Shaping a minibinder against a Halapricum desulfuricans transcriptional regulator

A tyrosine projects from a helix of the target, offering an aromatic ring to pack against and a hydroxyl for hydrogen bonding. The target is a helix-turn-helix transcriptional regulator from Halapricum desulfuricans, possibly just one domain of it, and the binder is a helical protein of 92 residues. All structures and binding effects described here come from computation, not from measurement.

Target sequence: MPQSFQEVAAAEPDPDQALAIVFGLNGSERTAYAALCESDEPMSVQELADELDCALTTAYRIVDTLEAHRLVESKIIRDSTCQRSVYEAADPAVVAERMEAQVDQAYTDCRNAVETFATDPVADCGLFESGDRK

Starting binder: GEREKQLAVAMNRMQELIDMVEEAIENGTLGEEYDPDDLVDAGDFLVPKLLRLAKDEEIVRKIKGQAKKFASLMEKKFSSEKLEEFKNEFVN

The two are predicted to dock like this:
Amino acid sequence: MPQSFQEVAAAEPDPDQALAIVFGLNGSERTAYAALCESDEPMSVQELADELDCALTTAYRIVDTLEAHRLVESKIIRDSTCQRSVYEAADPAVVAERMEAQVDQAYTDCRNAVETFATDPVADCGLFESGDRK
Amino acid sequence: GEREKQLAVAMNRMQELIDMVEEAIENGTLGEEYDPDDLVDAGDFLVPKLLRLAKDEEIVRKIKGQAKKFASLMEKKFSSEKLEEFKNEFVN
Repeated sequence: MPQSFQEVAAAEPDPDQALAIVFGLNGSERTAYAALCESDEPMSVQELADELDCALTTAYRIVDTLEAHRLVESKIIRDSTCQRSVYEAADPAVVAERMEAQVDQAYTDCRNAVETFATDPVADCGLFESGDRK
Repeated sequence: GEREKQLAVAMNRMQELIDMVEEAIENGTLGEEYDPDDLVDAGDFLVPKLLRLAKDEEIVRKIKGQAKKFASLMEKKFSSEKLEEFKNEFVN
């Protein structure tokens, strides 16, 4: 669940918390991204489930979430025995650039909402300064 | 485009799940190495995503074929409420 602005400002954010704040990732999802970043080779869903000590379904849900945020890419590889899907983490530097863009967008959106509040306060505020005209 | 890529990835994931179940049955490891209810939950996650991405009836028929194959394999060794719910929703 996203934290309030005051909670974020009061905390000392670290890089792991950046993924939680920007993408809403839970602990398992952040751990999975880190594991994929640290891995020398792309991982299958089964390998990821084993690494995280989680159910196969949980691993499928995790990679689906990571892929929706473009934090991983799926590839099909052929080794000597089979063809299977594997997942590779997106470059953390590229991810950081994207997170910065999302923070900038959220800041802009928040500023617009604050500005709208100042010029057209509505019923949630309940103050006389609203433009109560028909 | 992007939708076609997402569909291809999801169909490959579903086929991999089917292959995994088939191998587990052949090796006698269903229920030992894999929790059958977790495998059904994985199918229950993948199939709706496929149906949402499908553009035409031919693709929908392929997806339902995959769901039917998956359920048929699971039924060989496993019976549960989750499997019956999966069949009622996606197969029957």

The tyrosine is the target's Tyr60, flanked by Leu56, Thr57, Arg61, Asp64 and Glu67, with strands nearby carrying Ser74, Arg84, Ser85 and Tyr87. The binder's first helix spans the strands and this helical face, and its second lies along the helical face. Every mutation is in the binder, and each mutant is compared with the parent, the best design so far.

The first mutant, Glu16→Thr + Lys49→His, has a negative predicted effect. In the parent, Glu16 packs on the target's Arg84 and hydrogen bonds to Ser85, while Lys49 forms a salt bridge with the target's Asp64. The mutant cannot be placed reliably. Both replacements are shorter and largely uncharged, so they may fail to sustain these polar links.

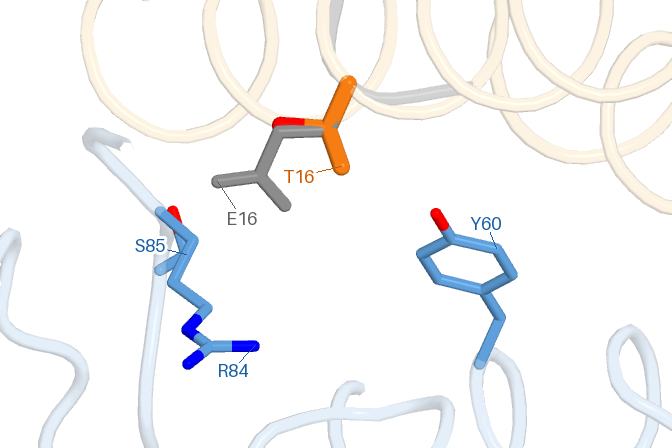
Glu16→Thr overlaid on the parent's pose near target Tyr60, Arg84 and Ser85, with the old side chain gray, the new one orange and target residues blue. Each close-up shows one of several predicted models, with close polar atoms joined by dashes; the description keeps to bonds found in a majority of the models.

For Val9→Ile + Leu17→Tyr + Phe45→Pro, the predicted effect is negative, and no dependable complex emerges. Val9 rests on the target's Ser74, Leu17 only grazes the site, and Phe45 lies against the target's Tyr60, Arg61 and Asp64. Proline removes that ring and tends to disrupt helices, making it the likeliest culprit of the three.

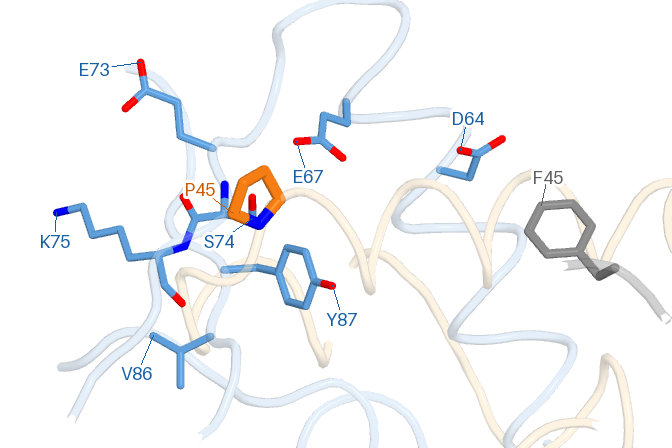
Phe45→Pro overlaid on the parent's pose, with target residues including Asp64, Glu67 and Ser74.

Arg13→Trp + Glu16→Leu + Phe45→Tyr also comes out negative in the prediction. Arg13, in the first helix, packs on the target's Tyr60 and Tyr87 and pairs with Asp64 and Glu67. The mutant has no settled pose to inspect, but tryptophan could crowd this spot, leucine cannot make Glu16's side-chain hydrogen bonds, and tyrosine adds a hydroxyl that needs accommodating.

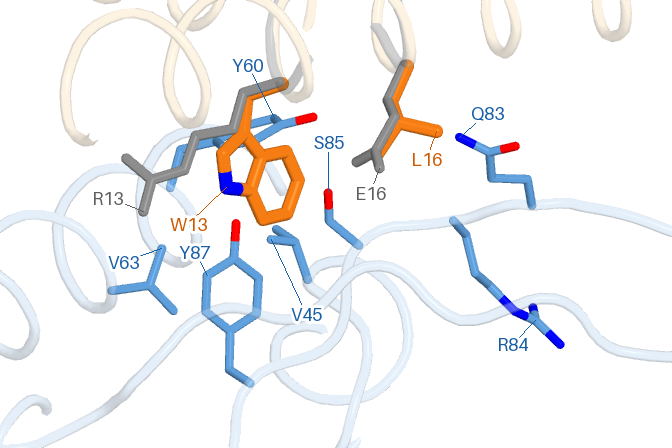
Arg13→Trp and Glu16→Leu overlaid on the parent's pose near target Tyr60, Arg84, Ser85 and Tyr87.

With Glu16→Val + Glu33→Ser + Tyr34→His, the predicted effect is negative and the binding position uncertain. The binder's loop residues Glu33 and Tyr34 have little or no contact with the target. Suspicion therefore falls on valine, which cannot hydrogen bond to the target's Ser85 as glutamate does and is less suited to a helix.

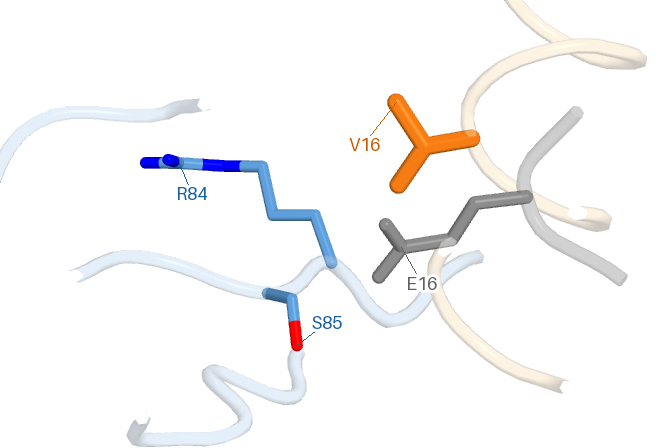
Glu16→Val beside target Arg84 and Ser85.

Asp38→Ser + Leu39→Phe gives a negative predicted effect, again without a trustworthy pose. Asp38, in the second helix, hydrogen bonds to the backbone of the target's Leu56 and Thr57 and to the Thr57 side chain. A carboxylate suits the exposed amides at the start of a target helix, and serine probably caps them less well. Phenylalanine also adds bulk where Leu39 just brushes the target's Leu56.

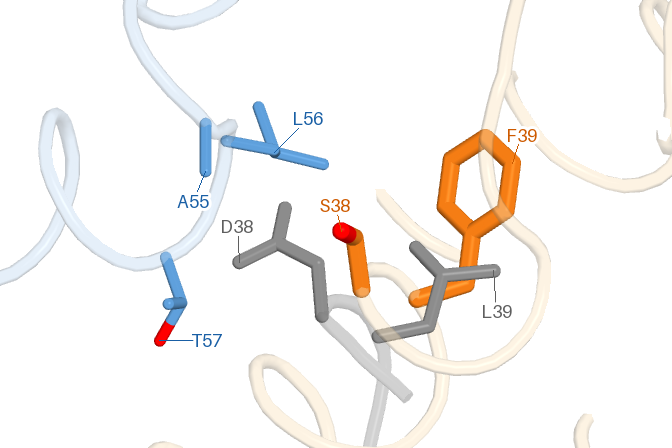
Asp38→Ser and Leu39→Phe beside target Ala55, Leu56 and Thr57.

The predicted effect of Glu16→Gly + Lys49→Met is negative, with the complex left unresolved. Glycine offers no side chain to the target's Arg84 and Ser85 and may loosen the helix. Methionine has roughly lysine's reach but no charge to pair with the target's Asp64. Either loss could be responsible.

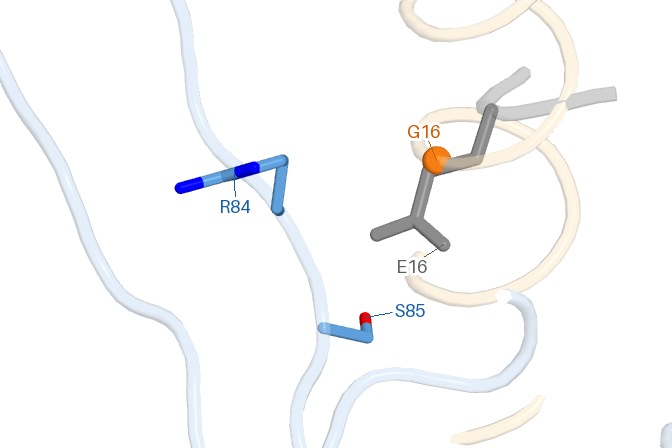
Glu16→Gly beside target Arg84 and Ser85.

Arg13→Met + Tyr34→Leu has a positive predicted effect and becomes the parent. Met13 gives up arginine's salt bridges and its hydrogen bond to the target's Tyr87, but keeps packing on Tyr60 and Tyr87, reaches Val63, and makes a backbone hydrogen bond to Tyr60. Leu34 has no steady target contact, and the binder's Asn12 loses its hydrogen bond to the target's Ser85. Fit against the tyrosines may matter more here than positive charge, though the two mutations are not separated.

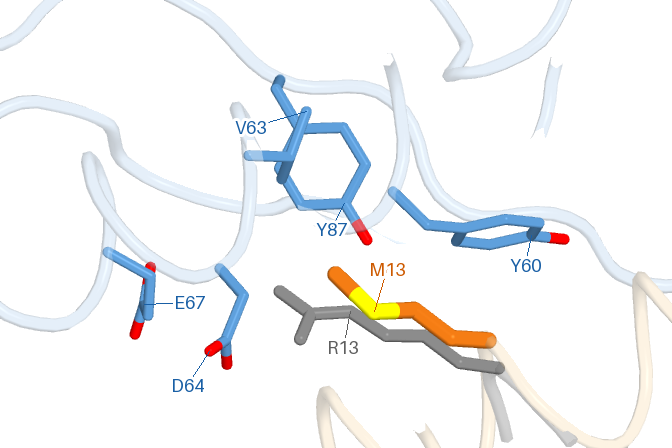
Arg13→Met among target Tyr60, Val63, Asp64, Glu67 and Tyr87.

Ala42→Ser, on its own, is positive in the prediction and is carried forward. Alanine in the second helix packs on the target's Tyr60 and hydrogen bonds through its backbone to Thr57. Serine keeps both and adds a side-chain hydrogen bond to Thr57. The gain plausibly comes from supplying a polar partner at almost no cost in space.

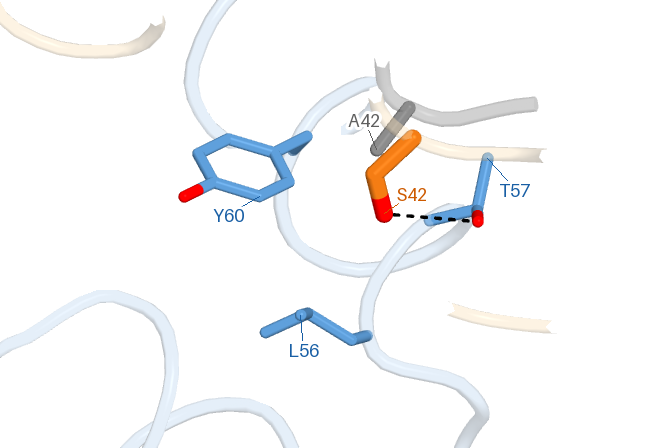
Ala42→Ser beside target Leu56, Thr57 and Tyr60.

Met13→Val + Asp38→Met produces a negative predicted effect, and the binder shifts. Val13 still packs on the target's Tyr60 but trades Val63 and Tyr87 for Val45 and Leu56. Met38 loses aspartate's hydrogen bonds and merely skims the target's Ala55. The first helix gains contacts on the target's strands, while the binder's Asp41 and Ser42 lose their packing on Thr57 and Tyr60, suggesting that the second helix has lost its anchor.

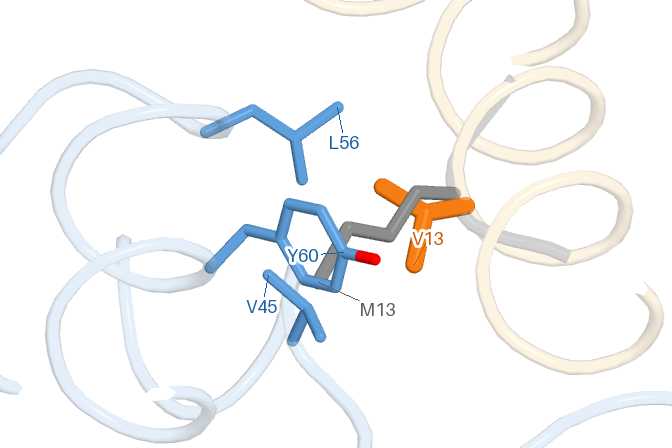
Met13→Val near target Val45, Leu56 and Tyr60, with the parent overlaid on the new pose.

For Asp38→Trp + Phe45→Asp, the predicted effect is strongly negative, and no credible pose remains. Tryptophan puts a bulky ring where aspartate caps the target helix at Leu56 and Thr57. Aspartate at binder position 45 removes aromatic packing and brings negative charge toward the target's Asp64. Both are plausible causes.

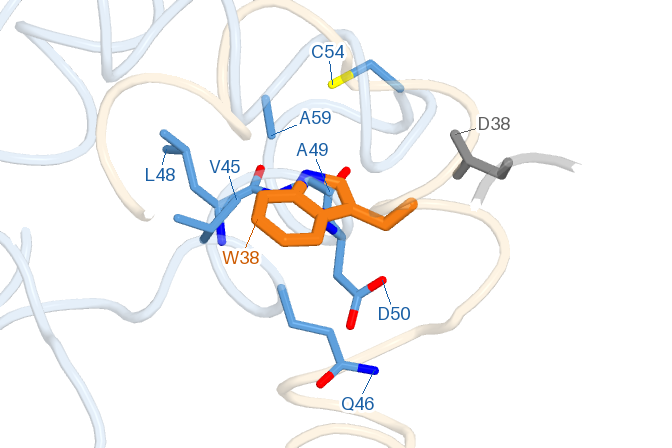
Asp38→Trp overlaid on the parent's pose, with target residues including Val45, Gln46, Cys54 and Ala59.

Glu2→Gln + Ser42→Asp is likewise strongly negative in the prediction, with no reliable placement. Glu2 has only a glancing contact with the target's Arg70, whereas Ser42 sits closely against Thr57 and Tyr60. A space that accepts alanine and serine may be too tight, or too sheltered, for a carboxylate.

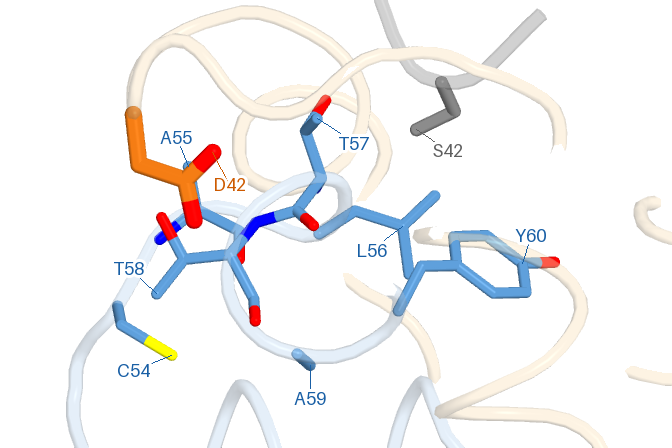
Ser42→Asp overlaid on the parent's pose, with target residues including Leu56, Thr57 and Tyr60.

A large negative predicted effect follows Glu16→Asp + Leu39→Arg, and the pose becomes uncertain. In this parent Glu16 packs on the target's Arg84, and aspartate keeps the charge with less reach. Arginine puts a long, charged side chain near the target's hydrophobic Leu56. Either could be at fault.

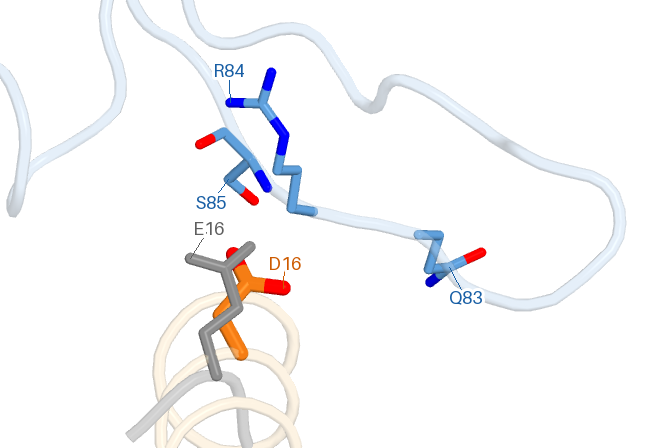
Glu16→Asp overlaid on the parent's pose near target Gln83, Arg84 and Ser85.

Glu2→Arg + Met11→Ala yields a positive predicted effect and is the new parent. At the beginning of the first helix, Arg2 forms a salt bridge with the target's Glu67, hydrogen bonds to its backbone and packs on Arg70, which glutamate scarcely reached. Binder position 11 has no steady target contact before or after. The contacts point to arginine, although alanine could help indirectly.

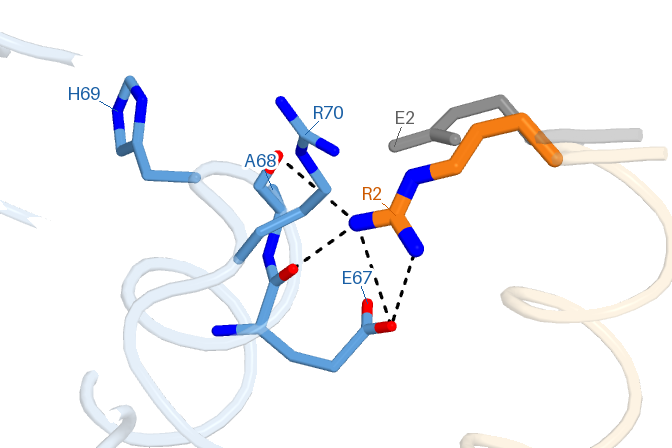
Glu2→Arg beside target Glu67, Ala68, His69 and Arg70.

Met20→Leu alone has a strongly negative predicted effect, leaving no convincing complex. Met20, in the first helix, packs on the target's Leu56. Leucine is also hydrophobic, but it is shorter and branched, so the contact may depend on methionine's reach and flexibility. That single contact does not fully explain so large a loss.

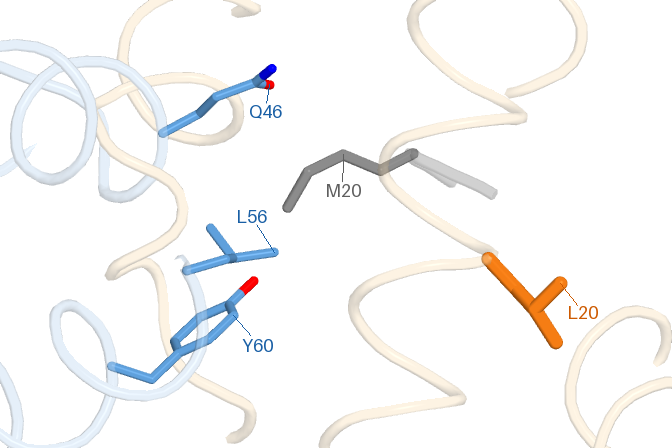
Met20→Leu overlaid on the parent's pose near target Gln46, Leu56 and Tyr60.

By itself, Phe45→Pro is strongly negative in the prediction, with no dependable pose. The substitution is thus damaging even without the mutations that accompanied it earlier. Lost packing on the target's Tyr60, Arg61 and Asp64 and distortion of the binder's second helix could both contribute.

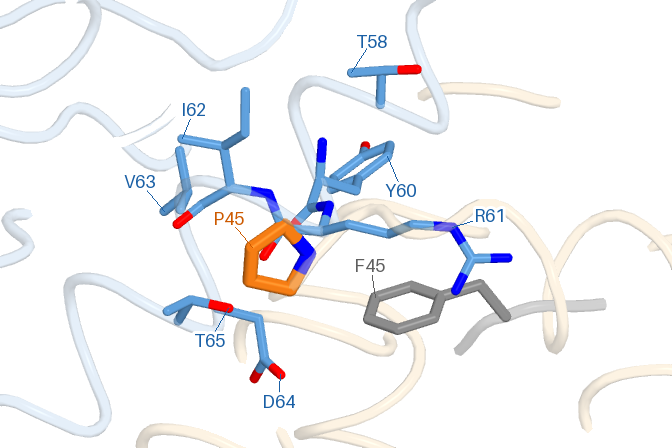
Phe45→Pro overlaid on the parent's pose, with target residues including Tyr60, Arg61 and Asp64.

The predicted effect of Glu16→Met + Glu23→Thr is negative by a wide margin, and the binder finds no settled position. In this parent Glu16 only brushes the target's Tyr60, Arg84 and Ser85, and Glu23 makes no steady contact, so the contacts explain little. Losing negative charge near the target's Arg84 is one possibility.

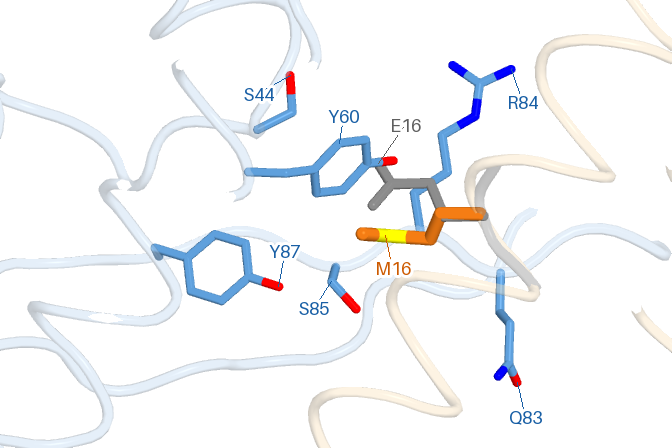
Glu16→Met overlaid on the parent's pose, with target residues including Tyr60, Arg84 and Ser85.

Lys5→Val + Leu17→Arg + Leu34→Phe brings a large negative predicted effect and an unreliable pose. All three parent residues touch the target only lightly: Lys5 at Glu67, Leu17 at Leu56 and Tyr60, and Leu34 at Gln46. These contacts do not account for the result, but arginine could disturb the hydrophobic patch or the binder's own packing.

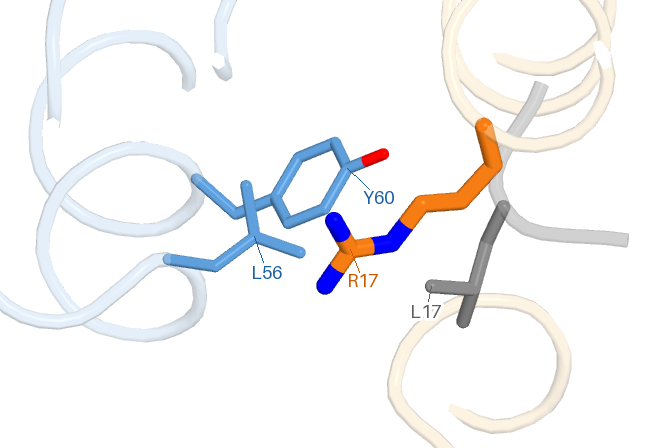
Leu17→Arg overlaid on the parent's pose near target Leu56 and Tyr60.

Gln6→Leu + Met13→Asp + Glu85→Ala has a positive predicted effect and is kept. Leu6 packs on the target's Glu67, which glutamine only grazed. Asp13 gives up the target's Val63 but stays on Tyr60, hydrogen bonds to Tyr87 and makes a backbone hydrogen bond to Ser85. The binder's Ala85, in its fourth helix, has no steady target contact. Meanwhile Val9 gains packing on the target's Ser74 and Lys75, and Arg2 loses its salt bridge and lies close to the target's like-charged Arg70. Closer seating against the strands may outweigh those costs, but no one mutation can take the credit.

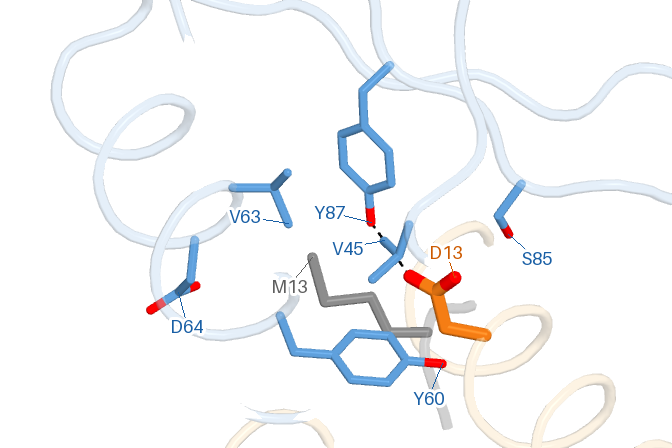
Met13→Asp among target Val45, Tyr60, Val63, Asp64, Ser85 and Tyr87.

This mutant is the best design overall, with a confidently modelled interface and a strongly positive predicted effect relative to the start. It carries Glu2→Arg + Gln6→Leu + Met11→Ala + Arg13→Asp + Tyr34→Leu + Ala42→Ser + Glu85→Ala.

Final binder: GRREKLLAVAANDMQELIDMVEEAIENGTLGEELDPDDLVDSGDFLVPKLLRLAKDEEIVRKIKGQAKKFASLMEKKFSSEKLEAFKNEFVN

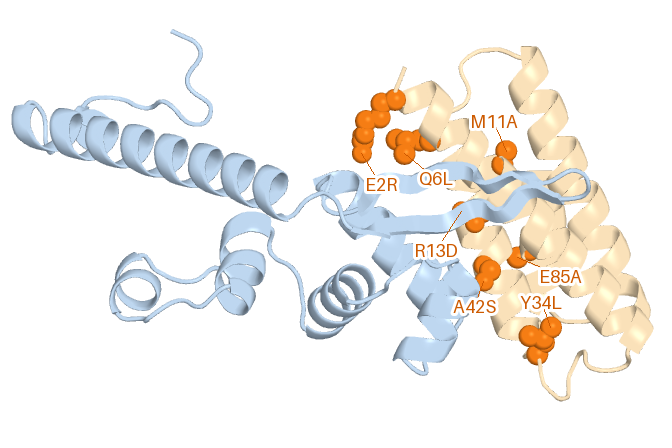
The whole final complex, with the target pale blue, the binder pale orange and side chains that differ from the start as orange spheres.

The predictions favor a binder that surrounds the target's Tyr60 with side chains from positions 13, 42, 45 and 46. On the second helix, they favor aspartate at 38 to cap the target's Leu56 and Thr57, a small hydroxyl at 42 for Thr57, phenylalanine at 45 and leucine at 46 for packing, and lysine at 49 for the target's Asp64 and Glu67.

On the first helix, they favor methionine at 20 against the target's Leu56, with Val9, Asn12 and Glu16 along its strands. Position 13 accepts varied chemistry, and both methionine and aspartate appear in improved designs, lying on the target's Tyr60 and able to reach Tyr87. Arginine at 2 and leucine at 6 extend the interface around the target's Glu67.

The clearest changes to avoid are proline at 45 and leucine at 20, each tested alone. The predictions also disfavor replacing Glu16, Asp38 or Lys49, putting a carboxylate at 42, and adding bulk or charge at 17 or 39, though that evidence comes only from combined mutations.